# Editing an antibody Fv against proteasome assembly chaperone 3

The binder covered a largely helical face of proteasome assembly chaperone 3 from the Asgard group, where a methionine-rich hydrophobic patch lay beside arginines, glutamates and a loop.

Target: MEEPTLNTSLEVDGQKYHITAVFLENAVSIFIYDETPRLGTLAISVPGTDIMQASTLYVTGSSDAHFVRMLGERFATRIRKLVLLSISLKEISNELVMKIMQKTEQLLFEEKNEK

Starting Fv: VH: QVQLQESGAELVRPGASVKLSCKASGYRFTGYAMNWVKQRPGQGLEWIGNIYPDDGKTNYNQKFKDKATLTVDKSSNTAYIQLSSPTSEDSAVYYCTRDSFALDYWGQGTTLTVSA VL: DIQLTQSPALMSASPGEKVTMTCSASSSVNYLYWYQQKPRSSPKPWIYLFSYLASGVPARFSGSGSGTSYSLTISSMEAEDAATYYCQQDYGNILTFGGGTKLELK

Computed backbone of the complex, before any changes:
Amino acid sequence: MEEPTLNTSLEVDGQKYHITAVFLENAVSIFIYDETPRLGTLAISVPGTDIMQASTLYVTGSSDAHFVRMLGERFATRIRKLVLLSISLKEISNELVMKIMQKTEQLLFEEKNEK
Amino acid sequence: QVQLQESGAELVRPGASVKLSCKASGYRFTGYAMNWVKQRPGQGLEWIGNIYPDDGKTNYNQKFKDKATLTVDKSSNTAYIQLSSPTSEDSAVYYCTRDSFALDYWGQGTTLTVSA
Amino acid sequence: DIQLTQSPALMSASPGEKVTMTCSASSSVNYLYWYQQKPRSSPKPWIYLFSYLASGVPARFSGSGSGTSYSLTISSMEAEDAATYYCQQDYGNILTFGGGTKLELK
């Protein structure tokens, strides 16, 4: 029986960040947050195909909505499933974005949760 | 430690089918699409296509749909590109490269020369 | 099919000069990437998602743009920056490269 939930963390400039992924048969939920688990800016995205670009069915209105939409669509296309992405971060930097992208990728594609 | 090791240089006659290989190590092979990119001498990069090793699904640049066939062998973590009926225009360096958020790791390239 | 046009195809810059090169798309793109390639070497990812620098890329590099128009800028040219730069986009699992901009040290 596979564990449907995977967790990881990373550290940037002494601050901890957490990533939780929940794997469903037809979707993946991804939660990214700093110290406190919280629902952040939310995007629900579907994957692109060779004839359609990825798209976002729903996104909450906030200053980082474009960023969350971009990542959600990219993850959905990589996973080839619907993705629910929630990002709750107080500050965003180039280093943090790159590390979050890398660490989330490792969690989704290097960590085995389903067969 | 991600490594993509491509096969050695090839010299072929026109029309003689050729198959180039790319052996992956240092990561979970089935987690990432493998892409192939062509570069003719002194020219730019051309995306040929990709393959998802987990289920073998492929996507091709329309230009290469009748030229290239992409396959994988999951047991050996190896991706392949087969070029049909090569001509002098197929003389190029062929790169394999892993699809992450970008094409992040590249093989060293395989030089294919199609002699006249 | 999205076409990427890079300008200029060839340029030169002296150490310390500001460098700007462009990548124009035939229609709006969702994601754009930049790669650096030096002679006899494989390309390397340089800028992710329009503006995020890859690990180890010097801070003098920046990326910007939206819609159909994107730029790579070097605030102050250094000798090691001489290379060919390619933009790339993906459209639902179909990838396209620009023709490249070769940057030479003057």

All structures and binding effects here were computed, and confirming them would take experiments. HC and LC mark the binder's heavy and light chains, numbered sequentially along each; residues without a prefix are the target's. Each mutant was built on the baseline, the best design so far.

## 1. HC D55Q and HC S100E

HC Asp55 in CDR-H2 formed a salt bridge with Arg80, while HC Ser100 in CDR-H3 hydrogen-bonded to Glu105 and, through its backbone, to Arg74 and Arg78. With these edits, predicted binding went down sharply. No reliable complex emerged, but the mutant gave up a charge pair and probably placed an acid against Glu105.

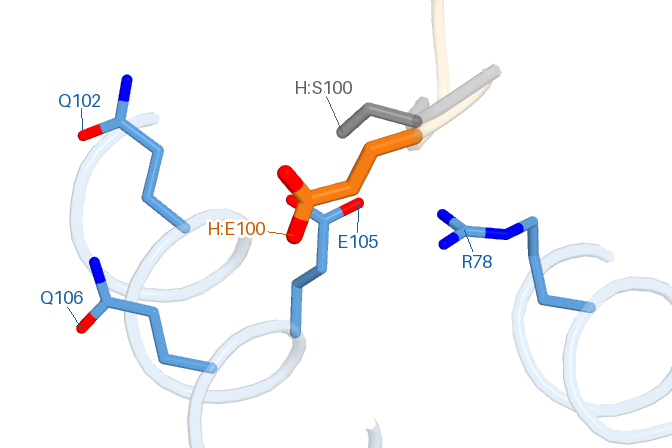
HC S100E is overlaid on the earlier pose near Arg78 and Glu105, with the old side chain gray, the new one orange and target residues blue. The close-ups each come from a single predicted structure, whose polar contacts are dashed; some don't hold up in repeat predictions, and the text doesn't count them.

## 2. HC S100D and LC Y52R

HC Ser100 bonded to Glu105, and LC Tyr52 in CDR-L2 lay against Phe67, Asn94, Val97 and Met98. This mutant's computed affinity decreased greatly, and its placement was uncertain. An acid facing Glu105 and a charge on the hydrophobic patch were both plausible causes.

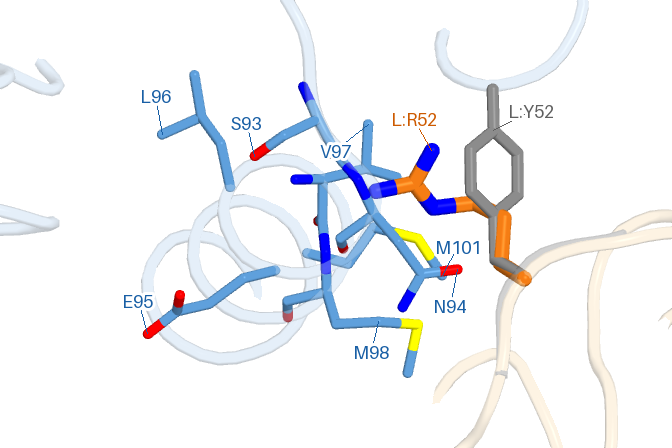
LC Y52R is overlaid on the earlier pose near Asn94, Val97 and Met98.

## 3. HC R28T and LC N93Y

HC Arg28 in CDR-H1 bonded to Phe109 and Glu110 but sat near the like-charged Lys112. LC Asn93 in CDR-L3 only grazed Gly48, Thr49 and Thr77. The pair was predicted to enhance affinity and became the baseline.

HC Thr28 hydrogen-bonded to Glu110 and the Glu111 backbone. LC Tyr93 bonded to the Gly48 backbone and rested against Thr49, Thr77 and Arg80. Less repulsion, a better-filled gap or both may have helped.

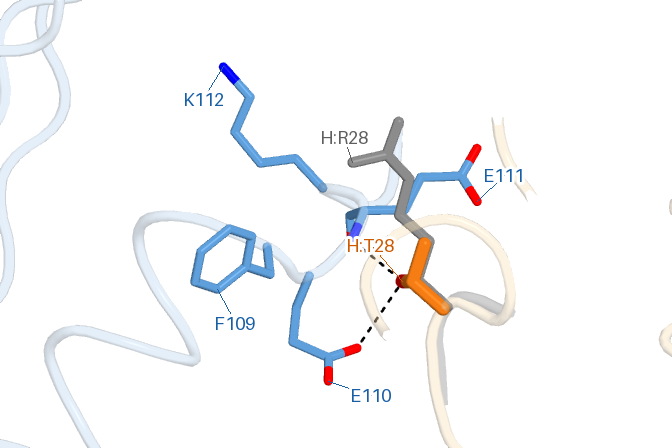
HC R28T is shown with Glu110, Glu111 and Lys112.

## 4. HC D54Y and LC Y33W

HC Asp54 in CDR-H2 paired with Arg80, and LC Tyr33 in CDR-L1 hydrogen-bonded to Arg74. Following these edits, the target was expected to be bound far worse than by the baseline. There was no dependable structure, though both arginines presumably lost an oxygen partner to a bulkier residue.

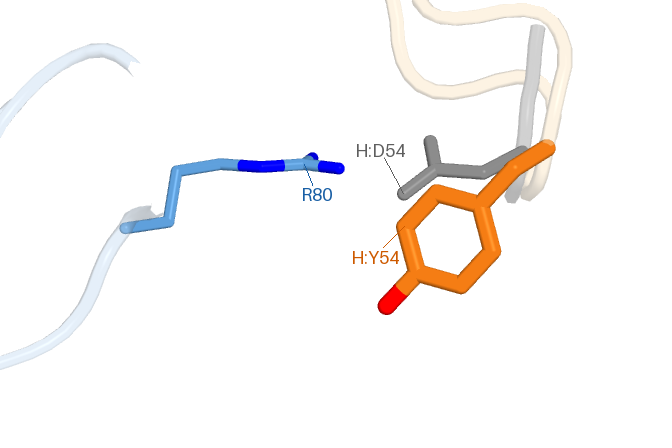
HC D54Y is overlaid on the earlier pose beside Arg80.

## 5. HC T28W and LC Y31I

HC Thr28 bonded to Glu110 and Glu111, while LC Tyr31 in CDR-L1 touched Met70 and Arg74 and bonded to Glu73. The edited sequence bound much more loosely in the model. HC Trp28 touched only Glu110 and LC Ile31 only Met70, so lost hydrogen bonds and reduced helix coverage were likely costs.

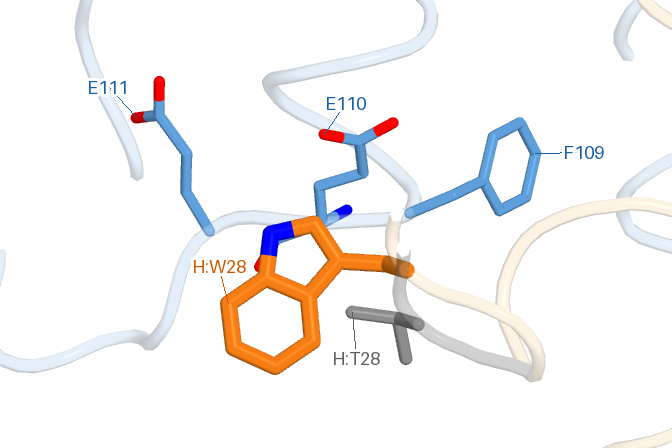
HC T28W is shown with Phe109, Glu110 and Glu111.

## 6. HC D54S and LC L49R

HC Asp54 paired with Arg80, and LC Leu49 in CDR-L2 rested on Met101. Making these edits sent predicted binding far down, with no trustworthy pose. Serine could not keep the salt bridge, and the new arginine probably suited neither Met101 nor nearby Arg74.

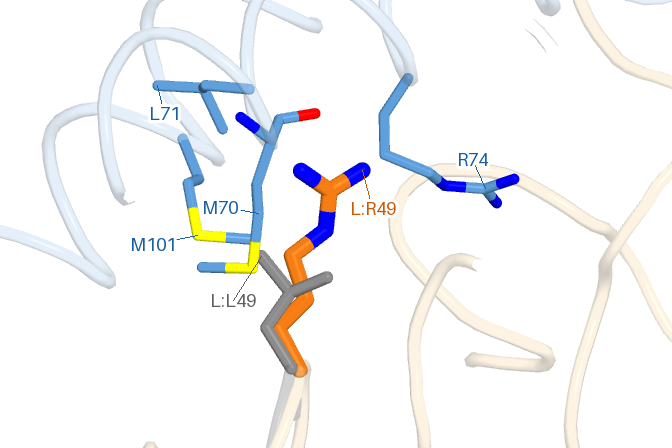
LC L49R is overlaid on the earlier pose near Met70, Arg74 and Met101.

## 7. LC Y48K and LC Y52R

Framework residue LC Tyr48 covered Met98 and Met101, while LC Tyr52 covered Phe67 and Val97. Computed affinity decreased steeply, and the mutant could not be placed reliably. Replacing two rings with positive charges likely spoiled the match to this nonpolar surface.

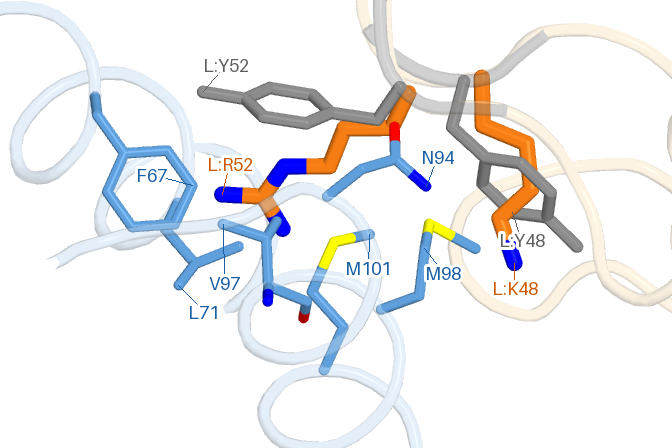
LC Y48K and LC Y52R are overlaid on the earlier pose near Phe67, Val97, Met98 and Met101.

## 8. HC F101M and LC Y31F

HC Phe101 in CDR-H3 sat among Leu71, Arg74, Phe75 and Met101. LC Tyr31 touched Met70 and Arg74 and bonded to Glu73. The mutant was predicted to be affinity-enhancing, and both edits were carried forward.

HC Met101 contacted Arg74, Phe75, Met101 and Glu105, with a backbone hydrogen bond to the last. LC Phe31 still lay against Glu73 and Arg74, suggesting that the ring mattered more than its hydroxyl. Flexible methionine may also have fitted better between the helices, but neither edit was tested alone.

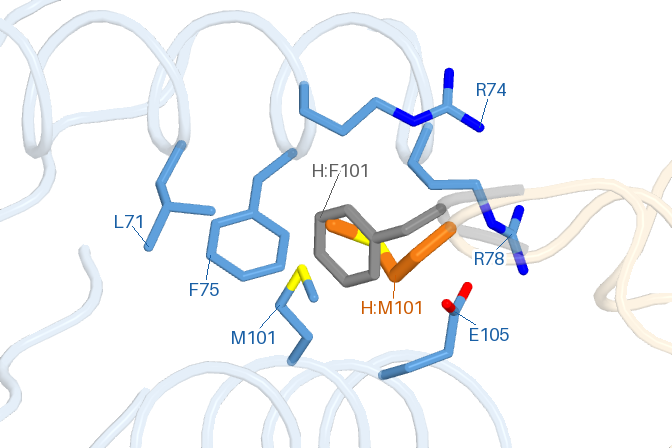
HC F101M is shown with Arg74, Phe75, Met101 and Glu105.

## 9. HC T28R and LC G92K

HC Thr28 bonded to Glu110 through both side chain and backbone, and LC Gly92 in CDR-L3 skimmed the loop around Met52. After these edits, the target was predicted to be bound worse than by the baseline.

HC Arg28 reached the Phe109 backbone but lost the side-chain bond to Glu110. LC Lys92 bonded to Ile51 and Gln53, while some packing on Met52, Arg74 and Glu105 disappeared elsewhere. Those losses may have outweighed the gains.

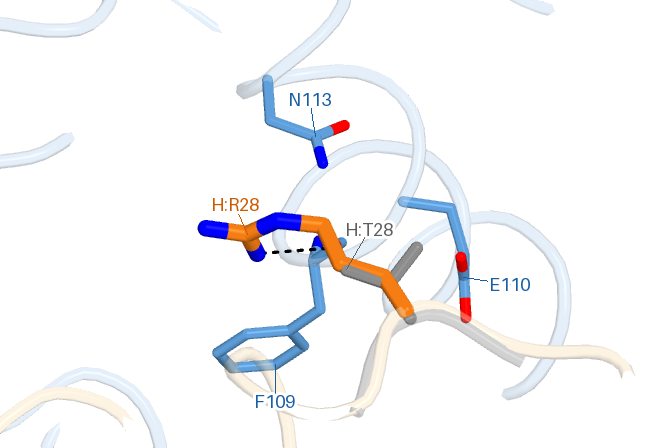
HC T28R is shown with Phe109, Glu110 and Asn113.

## 10. HC T28K and LC L49E

HC Thr28 held Glu110, and LC Leu49 nestled against Met70, Arg74 and Met101. The sequence with these edits was modelled as binding far more loosely. HC Lys28 bonded only to the Glu110 backbone. LC Glu49 touched both methionines without pairing with Arg74, which also lost its bond to LC Tyr33. Burying an unpaired acid was probably costly.

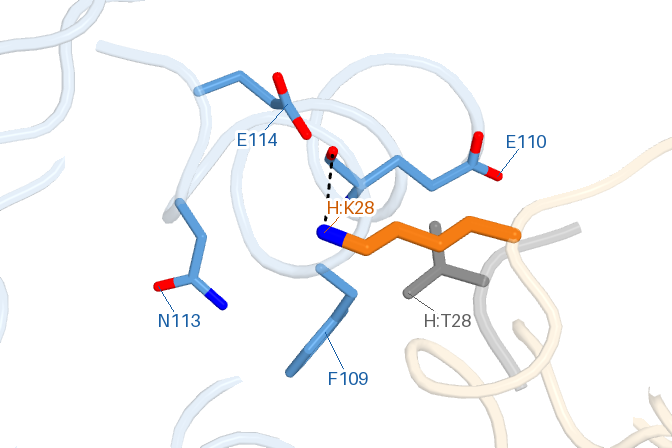
HC T28K is shown with Phe109, Glu110 and Asn113.

## 11. LC Y48L and LC G92L

LC Tyr48 spanned Met98 and Met101, whereas LC Gly92 hardly met the loop. With leucine at both, computed binding went down heavily. LC Leu92 gained Met52 and Gln53, but LC Leu48 reached only Met98, and HC Met101 lost Arg74 and Phe75. Packing at the edge apparently could not offset a loosened centre.

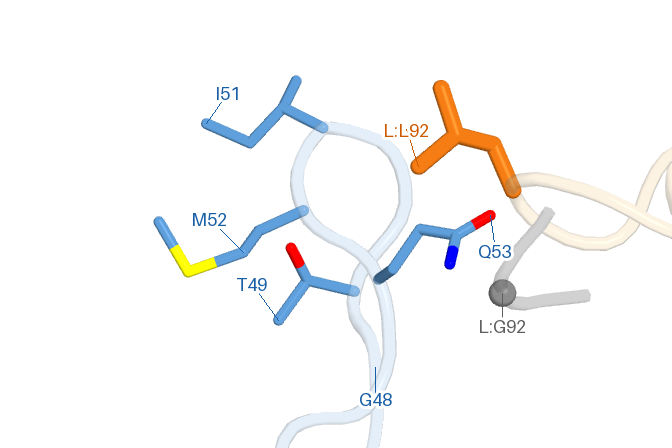
LC G92L is shown with Ile51, Met52 and Gln53.

## 12. LC F50Y and LC Y52L

In CDR-L2, LC Phe50 touched Met70, and LC Tyr52 touched Phe67, Met70 and Val97. The mutant's predicted affinity decreased greatly. LC Tyr50 added a hydrogen bond to His66, and LC Leu52 traded Met70 for Met98. These contacts did not explain so large a drop.

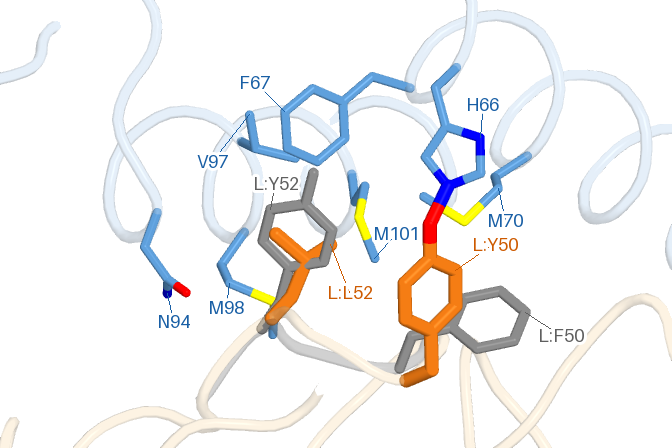
LC F50Y and LC Y52L are shown with His66, Phe67, Met70 and Met98.

## 13. LC L53P and LC D90N

The backbone of LC Leu53 in CDR-L2 bonded to Asn94, and LC Asp90 in CDR-L3 formed a salt bridge with Arg74. The pair was computed to be strongly affinity-lowering, leaving the pose unresolved. Proline lacks a backbone NH and asparagine lacks a charge, so either anchor could have failed.

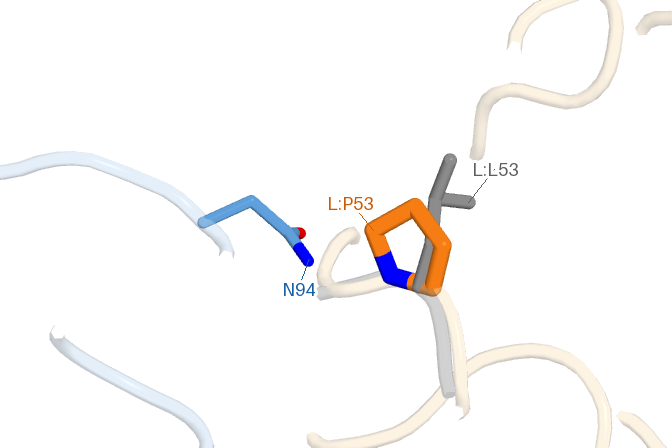
LC L53P is overlaid on the earlier pose beside Asn94.

## 14. LC D90E and LC G92K

LC Asp90 paired with Arg74, and LC Gly92 lightly brushed the loop. Following these edits, the target was expected to be bound about as well as by the baseline, which stayed in place. LC Glu90 kept the salt bridge, suggesting that charge mattered more than length. LC Lys92 contacted Ile51 through Gln53, perhaps balanced by packing lost elsewhere.

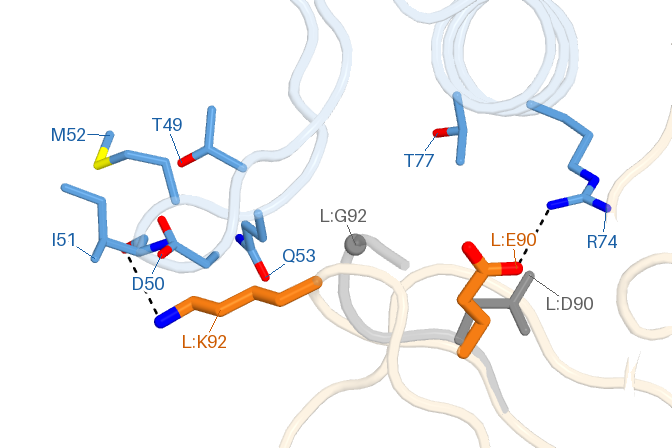
LC D90E and LC G92K are shown with Ile51, Met52, Gln53 and Arg74.

## 15. LC Y91S and LC G92K

LC Tyr91 in CDR-L3 bonded to the Ile51 backbone and covered Ile51 through Gln53, while LC Gly92 made little contact. The edited sequence bound more tightly in the prediction and became the baseline.

LC Ser91 hydrogen-bonded to Gln53, and LC Lys92 stretched along Asp50 through Gln53. The same lysine had appeared in two mutants that did not improve, so a smaller neighbour may have given it room.

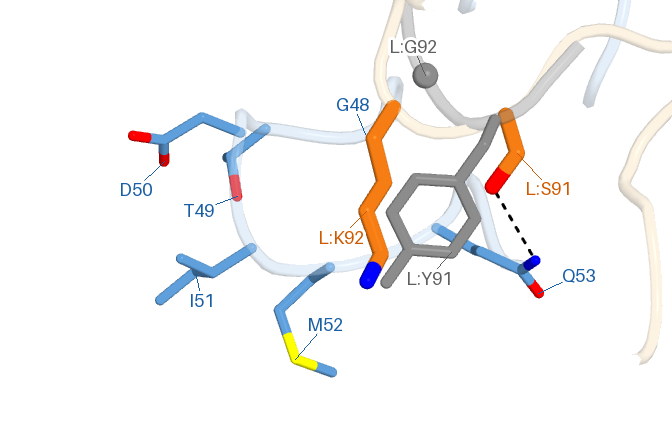
LC Y91S and LC G92K are shown with Asp50, Ile51, Met52 and Gln53.

## 16. LC N30H and LC S91L

LC Asn30 in CDR-L1 touched Gln53 and bonded to the Ala54 backbone, and LC Ser91 bonded to Gln53. With these edits, predicted binding fell a long way, and no convincing complex formed. The larger side chains may have disrupted the hydrogen bonds to this loop.

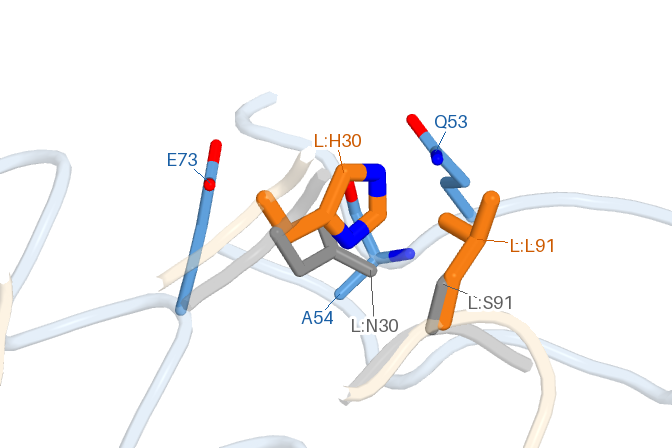
LC N30H and LC S91L are overlaid on the earlier pose near Gln53, Ala54 and Glu73.

## What the predictions favored

Mutant 15 was the best design, with a confidently modelled interface and far better predicted binding than the start. It carried HC R28T and F101M, plus LC Y31F, Y91S, G92K and N93Y.

Final Fv: VH: QVQLQESGAELVRPGASVKLSCKASGYTFTGYAMNWVKQRPGQGLEWIGNIYPDDGKTNYNQKFKDKATLTVDKSSNTAYIQLSSPTSEDSAVYYCTRDSMALDYWGQGTTLTVSA VL: DIQLTQSPALMSASPGEKVTMTCSASSSVNFLYWYQQKPRSSPKPWIYLFSYLASGVPARFSGSGSGTSYSLTISSMEAEDAATYYCQQDSKYILTFGGGTKLELK

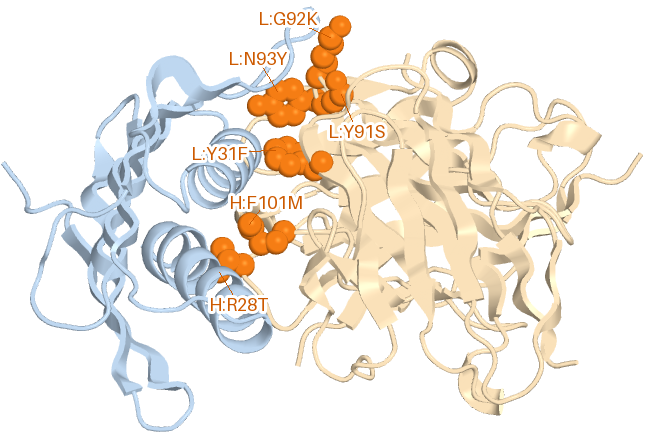
The final complex is shown with the target pale blue, the binder pale orange and side chains that differ from the start as orange spheres.

The predictions favored acids facing the target's arginines: HC Asp54 and HC Asp55 at Arg80, and HC Asp99 and either acid at LC 90 against Arg74. The hydrophobic patch suited HC Met101 together with LC Tyr48, LC Leu49, LC Phe50 and LC Tyr52.

Around that core, they favored small hydrogen-bonding residues: HC Thr28 at Glu110, HC Ser100 at Glu105, and LC Asn30 and LC Ser91 at the loop, beside the long LC Lys92. Rings suited LC 31 and LC 93.

Because edits came in pairs, each preference remained an inference. The changes to avoid were charges on the hydrophobic patch, loss of the rings at LC 31, 48 or 52, an acid at HC 100, and removal of the acids partnering Arg74 and Arg80.